Researcher: The target is a HEPN AbiJ-N-terminal domain-containing protein from Eubacteriales. Its site is a loop leading into a helix, with a neighbouring patch of tyrosines and cysteines.

The target sequence: MGFAERNGFVKEKTVQVDEIDRSLRNRLYNMVHRFSESSPMIHEELEYVVDRLGYQVESTTNRNWYIINTVLEGEDSSIPWYMPYEVIELFFEAKRLHCKECEYRSDDSCEYCGYTEWFRNVTTDINIMLEQEKSGYRLLNDKFVNIISDEELQEINKIIDSPYQAVKIHINKALALYSDKKKPDYENSIKESISAVESLCCIITGATGSQATLGSTLKKLEKDGGVVIHGAMKTAFEKLYGYTSDSDGIRHGGIDFTNAPAEDAKYMLVSCSAFINYLIEKQSKIKN

The starting minibinder: GRELDVPGPMPDGKLHRVKARILDEPDEDPDFGWVEIEVPKTGKTYRVRAPLDPRLVDADTVTAYEDGEPIRDEKALYRLADVARYVLRKLR

Predicted starting complex, target first:
């Protein structure tokens, strides 16, 4: 707590979910301008961002910066309050796209131009600033998400950093569907979170084809995968995620989550991530 | 060292793998620098004088040559200046 807050000269902030105050806006502005110091293609990145925001791309770097600055500064009331978050996501997207098209990139770990380290460091710095400014958002896997608990973010990050490709794909989809500012899709976010659990259970048990279902693989975790879970926990997980131990494996579908609210999607994303991490830990410590 | 392999947009508007290095003679203005860019795929060589601050990039602040011939196209100058500035910040 700084001098002004300790002496009652300014109000303590509440978490900002539907707004960006002047201080947070100025610091987001500063973060965006910091991107220009570390990019060998800032002109192209500006054109990408301006185009994706729906503005006419200008012929000069300075004119495209003028457009971006106008969007960031928040003096035009016709520009939505959340646009600084959108601008940052688009800059990340532009950099990812250029890395994907790079002729000498060999994998996701390319350090040739320092972009991997850049993404890590900038994400860390933005999230520190967001916490200091009481933003209700954190940057996770290039997207701003309404998840500010370090413990919840850690559970998701463990999966994103894991070697299980099918699991990562589902969690990334769930996160994207949850975090879409324009058209969030909470029902499908939940379905993807559950599919991530199913994918891991299939990996653990070796199930393929028609037997690669959550209900079937949960029953077989001990027998086929050597992973022992307390029976009550297995039953609770099955009920929570809408799968039963039906003998024929009939899906109950995601009907239980029709018109799901944001808090349900967040809960499922975090709880499925935690369960996945739990299973991975159990597998790494397989007992005779 | 003194040379980087960099992915950069070139004057043709395409992303290329280029080899770039700082030229030995320093610019009189410390806020500017000279970089040579070699594009193996096209065989072209660029020499670029660019400001370190990308907000100062325009037709009056960037000087560039393609195989010794002056470049006048502003978009080409901006692309080259971005690569040059990045190299200057990394190696200087």
């Amino acid at each position: 707590m700084g001098f002004a807050e300790r002496n009652g000269f300014v109000k303590e902030k509440t978490v900002q979910v539907d707004e960006i105050d002047r201080s947070l806006r100025n610091r987001l502005y500063n973060m965006v301008h910091r991107f220009s110091e570390s990019s060998p293609m800032i002109h192209e990145e500006l054109e990408y961002v301006v185009d994706r925001l729906g503005y006419q791309v200008e012929s000069t770097t300075n004119r495209n910066w003028y457009i971006i600055n106008t969007v960031l500064e928040g003096e035009d009331s016709s520009i939505p309050w959340y646009m600084p978050y959108e601008v940052i996501e688009l800059f990340f997207e532009a950099k990812r796209l250029h890395c994907k098209e790079c002729e000498y990139r060999s994998d996701d770990s390319c350090e040739y131009c320092g972009y991997t380290e850049w993404f890590r460091n900038v994400t860390t710095d933005i999230n520190i600033m967001l916490e200091q400014e009481k933003s209700g958002y954190r940057l996770l896997n290039d997207k701003f998400v309404n998840i500010i608990s370090d413990e919840e973010l850690q559970e998701i990050n463990k999966i994103i950093d894991s070697p299980y490709q099918a699991v990562k794909i589902h969690i990334n989809k769930a996160l994207a569907l949850y975090s879409d500012k324009k058209k969030p899709d909470y029902e499908n976010s939940i379905k993807e979170s559950i599919s991530a659990v199913e994918s891991l259970c299939c990996i653990i048990t070796g199930a393929t084809g028609s037997q690669a279902t959550l209900g079937s693989t949960l029953k077989k975790l001990e027998k086929d995968g050597g992973v022992v879970i307390h029976g009550a926990m297995k039953t609770a997980f099955e009920k929570l995620y809408g799968y039963t131990s039906d003998s024929d494996g009939i899906r109950h579908g995601g009907i239980d989550f029709t018109n799901a609210p944001a808090e349900d999607a967040k809960y499922m994303l975090v709880s499925c991530s935690a369960f996945i991490n739990y299973l991975i830990e159990k597998q790494s410590k397989i007992k005779n | 060292g003194r040379e980087l392999d960099v992915p950069g947009p070139m004057p043709d508007g395409k992303l290329h793998r280029v080899k770039a290095r700082i030229l030995d003679e320093p610019d009189e203005d410390p806020d500017f620098g000279w970089v040579e860019i070699e594009v193996p795929k096209t065989g072209k060589t660029y020499r670029v004088r660019a400001p370190l601050d990308p907000r100062l990039v325009d037709a009056d602040t960037v000087t560039a040559y393609e195989d010794g011939e002056p470049i006048r196209d502003e978009k080409a100058l901006y692309r080259l200046a971005d690569v040059a500035r990045y190299v200057l910040r990394k190696l200087r």

Modeller: All structures and outcomes here are computed, not measured. Each design is compared with the template, the best design so far, and edits carry forward only when they improve on it.

Researcher: In the binder's helix, R85 hydrogen-bonds to the backbone of target S39. What does R85E do?

Modeller: Predicted affinity is far lower, and no reliable pose emerges. Glutamate cannot donate that bond, and target E37 probably repels it.

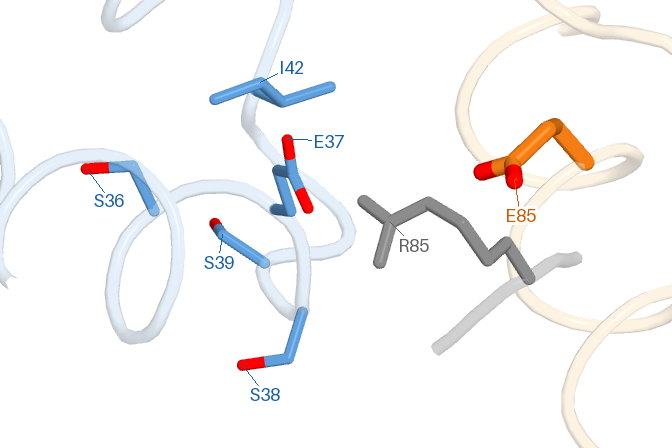
R85E, with the old side chain gray and the new one orange, near target S36, E37, S38 and S39 in blue. Throughout, dashed lines are the polar contacts of just the one model drawn; the text counts only contacts that most of the models share.

Researcher: L15, on the binder's second strand, rests against target M41, H98 and C102. What about L15K?

Modeller: It is a predicted loss. The pose is uncertain, but a charge may be unwelcome on this partly nonpolar patch.

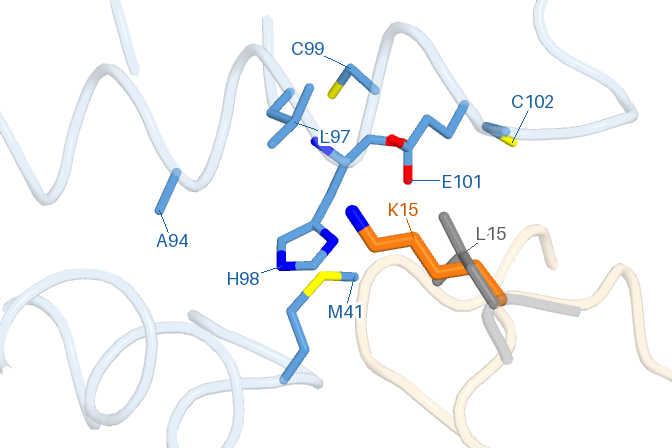
L15K overlaid on the template's pose, near target M41, H98 and C102.

Researcher: D82, in the binder's helix, lies against target P40 through H43 and hydrogen-bonds to the backbone of I42 and H43. How does D82R fare?

Modeller: It is far inferior by the score, with no dependable placement. Those backbone groups begin a target helix, where exposed NH groups favor a negative partner. Arginine probably mismatches in both charge and length.

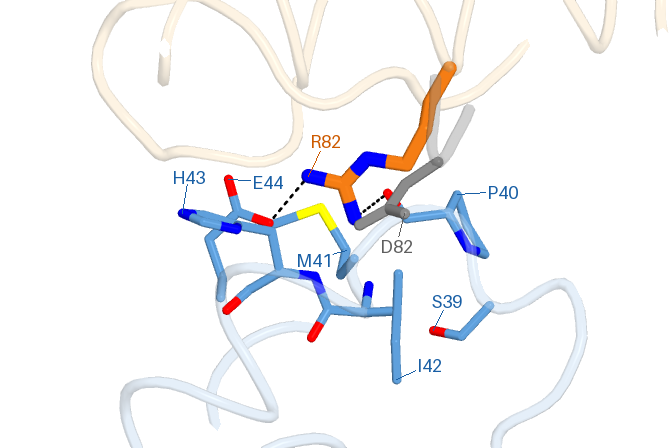
D82R beside target P40, M41, I42 and H43.

Researcher: Binder loop residue R55 grazes target H33, N62 and W65. Helix residue Y86 covers target S38, S39, P40 and C113, hydrogen-bonding to the C113 backbone. What of R55T with Y86F?

Modeller: The pair is predicted to diminish binding, and its contacts are unresolved. Losing the tyrosine hydroxyl could be responsible, though R55T may contribute.

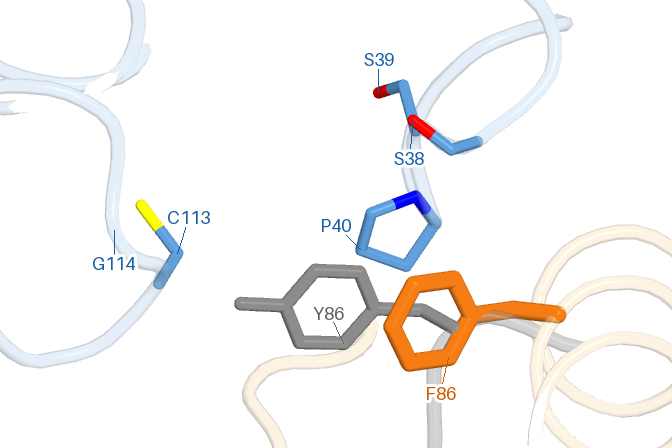
Y86F beside target S38, S39, P40 and C113.

Researcher: R17, on the binder's second strand, leans on target Y104. What happens with R17P?

Modeller: Predicted affinity is about the same, so the template stays. Proline touches target Y104 and Y112. Binder R85 gains a hydrogen bond to the target's E37 backbone, while binder L15 leaves target M41. These changes may cancel out.

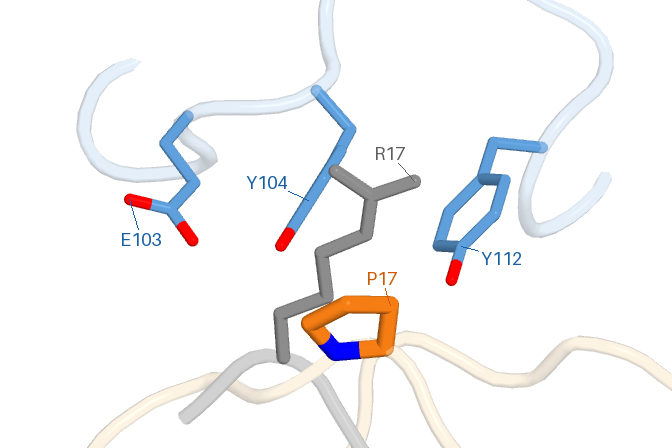
R17P near target E103, Y104 and Y112.

Researcher: And D82A, trimming the aspartate that bonds to the start of the target helix?

Modeller: A large predicted loss follows, without a credible pose. Alanine adds neither bulk nor positive charge, which suggests that the carboxylate itself matters.

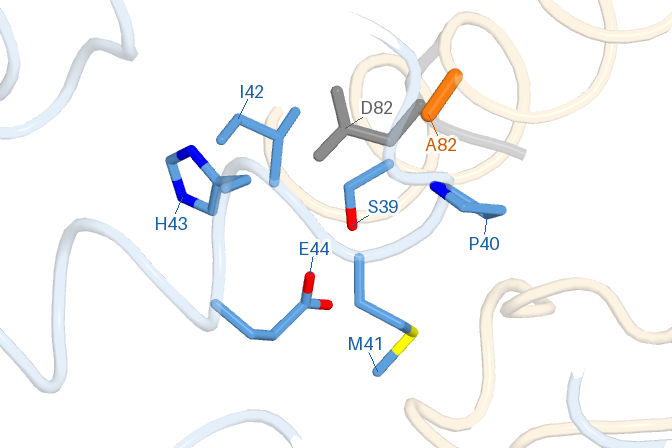
D82A beside target P40, M41, I42 and H43.

Researcher: P7, on the binder's first strand, contacts target Y104 and C113. What if P7Y accompanies D82M, at that same aspartate?

Modeller: Predicted affinity is much lower, and the binder cannot be placed reliably. Losing the carboxylate could account for this, so the effect of P7Y is unknown.

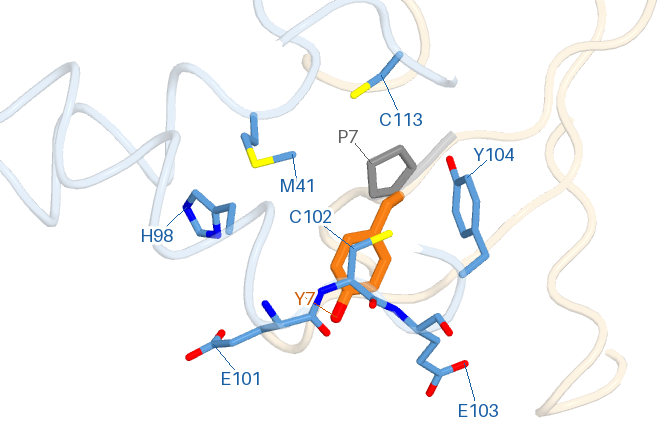
P7Y overlaid on the template's pose, near target C102, Y104 and C113.

Researcher: On the same strand, P9 touches target M41 and E44. How about P9Y with P7A, replacing the proline against target Y104 and C113?

Modeller: Together they are predicted to boost binding greatly, and this design becomes the template. A7 meets target Y112, and their backbones hydrogen-bond. Y9 keeps the old contacts and reaches target H98 with packing and a hydrogen bond. Binder K75 also picks up target H43. Replacing proline frees a backbone NH, and tyrosine spans more surface, so either edit could be helping.

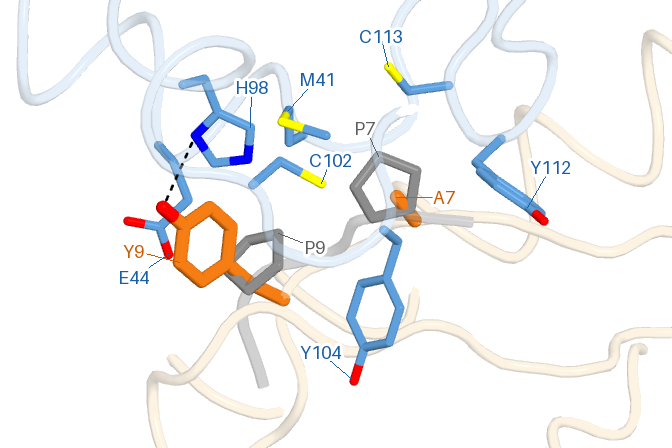
P7A and P9Y near target M41, E44, H98 and Y112.

Researcher: Binder R17 now contacts target Y104 and Y112, hydrogen-bonding to the latter. V83, in the binder's helix, only brushes target P40. What do R17F and V83W do?

Modeller: This design is far inferior by the score, and its pose is unsettled. Phenylalanine gives up the hydrogen bond, and tryptophan may crowd target P40, but the effects cannot be separated.

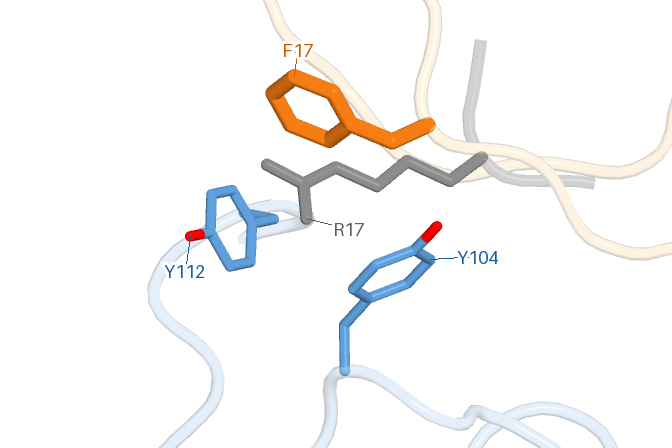
R17F beside target Y104 and Y112.

Researcher: Binder loop residue D58 scarcely reaches target N62, and binder Y86 still covers target S38 through P40 and C113. What about D58N with Y86L?

Modeller: They bring a large predicted loss, with no trustworthy structure. Leucine may cover that loop less well than a flat ring, although removing the charge at 58 could also matter.

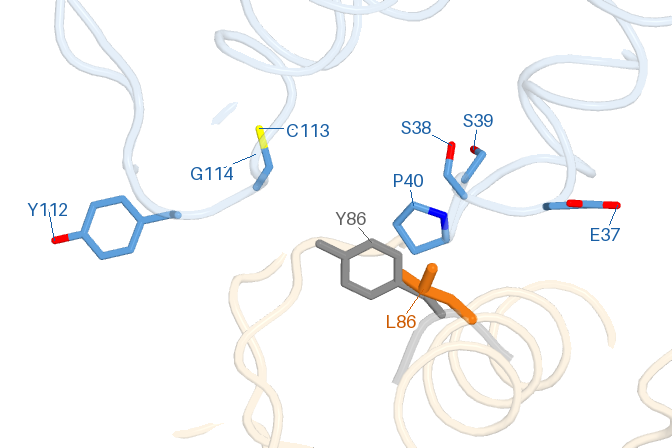
Y86L near target S38, S39, P40 and C113.

Researcher: K75, in the binder's helix, touches target H43 and forms a salt bridge with E47. How does K75L do?

Modeller: Predicted affinity is higher, and the edit joins the template. Leucine keeps the H43 contact without the salt bridge. Binder L15 trades target C102 for Y104, binder Y9 loses its packing against target H98, and binder D82 sits near the like charge of target E44. These contacts do not readily explain the gain.

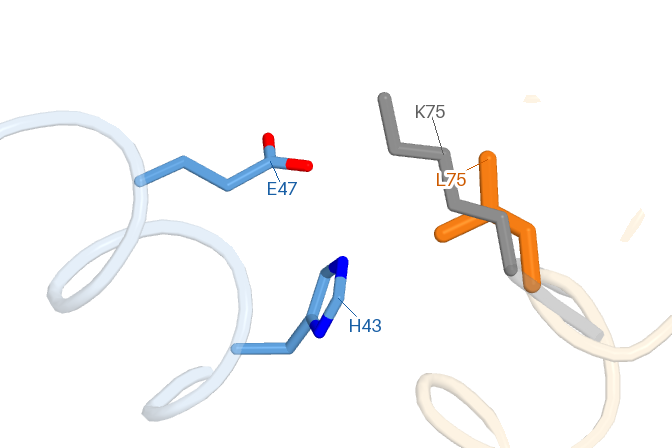
K75L beside target H43 and E47.

Researcher: Binder L15 now lies against target H98 and Y104, and binder loop residue P54 against target S36. What comes of L15I with P54I?

Modeller: That is a predicted gain, and both edits enter the template. I15 contacts target M41 and C102, while I54 nestles among target E37, I42, T61 and W65. Binder V57 forms a backbone hydrogen bond with target N62, binder D58 meets target T60, and binder Y9 regains target H98. In exchange, binder L75, R85 and Y86 lose contacts with target H43, S39 and S38, respectively. Better seating of the loop is a plausible reason, but neither edit is tested alone.

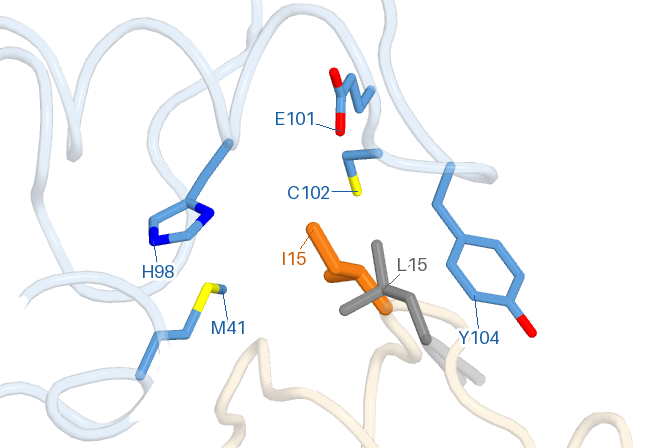
L15I near target M41, H98, C102 and Y104.

Researcher: Binder R55 now makes a backbone hydrogen bond to target N62, and Y78, in the binder's helix, rests on target H43 and T60. What about R55S with Y78Q?

Modeller: The design is about level by the score, so neither edit is kept. S55 only skims target N62 and W65. Q78 retains the tyrosine's partners and hydrogen-bonds to target T61 and the backbone of S59 and T61. Other contacts come and go, including the loss of binder A7's packing against target Y112, so the new bonds may merely offset the losses.

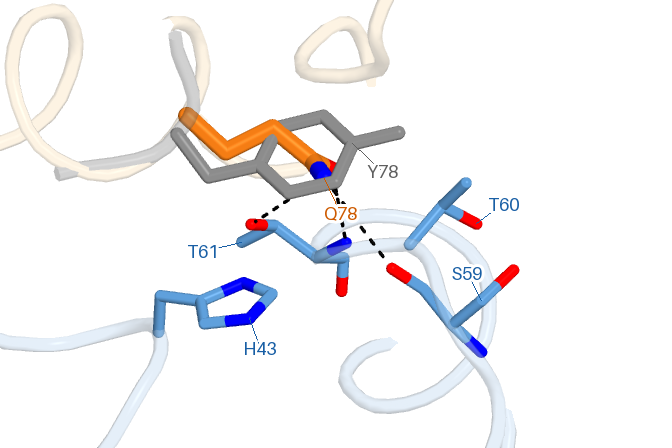
Y78Q beside target H43, S59, T60 and T61.

Researcher: Binder loop residue K41 forms a salt bridge with target E103. What if K41S comes with V83W, at the valine brushing target P40?

Modeller: They are predicted to diminish binding sharply, leaving no clear pose. The missing salt bridge, the bulky tryptophan or both could be responsible.

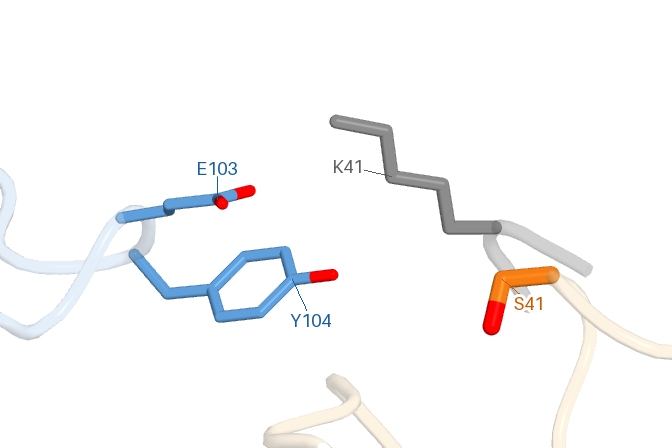
K41S near target E103 and Y104.

Researcher: R79, in the binder's helix, lies against target E44 in a salt bridge. And R79S with V83Y, again at the edge of target P40?

Modeller: Predicted affinity is far lower, and the arrangement is uncertain. Removing arginine may leave target E44 uncompensated near binder D82. Every design with an aromatic at 83 also fares badly, which suggests crowding, though each carries another edit.

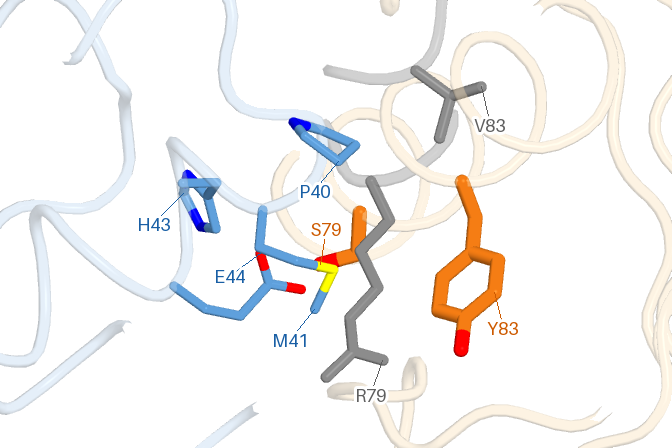
R79S and V83Y near target P40, M41, H43 and E44.

Researcher: Binder D82 still bonds to the backbone of target I42 and H43, but lies near the negative E44. What does D82V do?

Modeller: It gives a large predicted loss and no convincing pose. Valine is similar in size but its side chain cannot accept hydrogen bonds, which apparently outweighs any relief from repulsion.

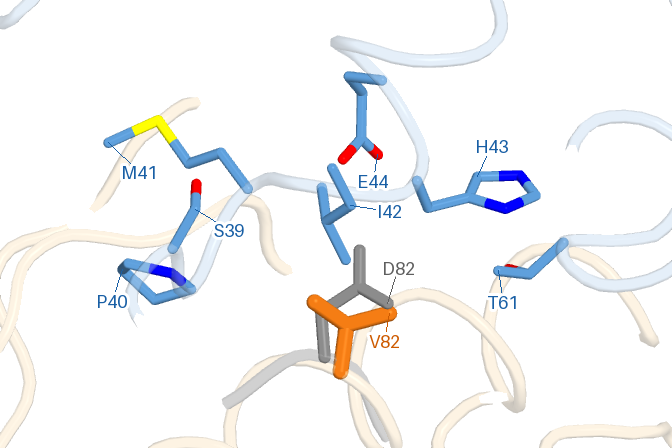
D82V beside target P40, I42, H43 and E44.

Researcher: Which design is best overall?

Modeller: The one carrying P7A, P9Y, L15I, P54I and K75L, whose predicted affinity is far higher than the starting design's.

Its sequence: GRELDVAGYMPDGKIHRVKARILDEPDEDPDFGWVEIEVPKTGKTYRVRAPLDIRLVDADTVTAYEDGEPIRDELALYRLADVARYVLRKLR

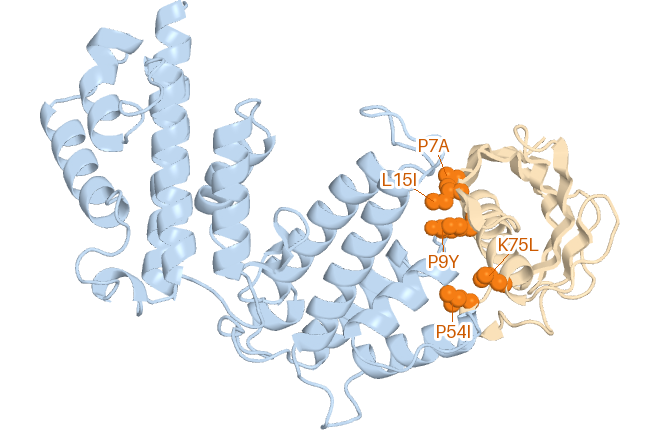
The final complex, with the target pale blue, the binder pale orange and side chains that differ from the start as orange spheres.

Researcher: What does this target want from a binder?

Modeller: The predictions favor aspartate at binder position 82, accepting hydrogen bonds from the start of the target helix, and arginine at 85, donating to the preceding loop. Around these they favor alanine at 7 with tyrosine at 9, isoleucines at 15 and 54 against partly nonpolar patches, and leucine over lysine at 75. Keeping binder Y86, R79 and K41 looks prudent, though that evidence comes from paired edits, while 17, 55 and 78 tolerate some change.

They disfavor replacing D82, putting glutamate at 85 or lysine at 15 and, less certainly, placing a large aromatic at 83.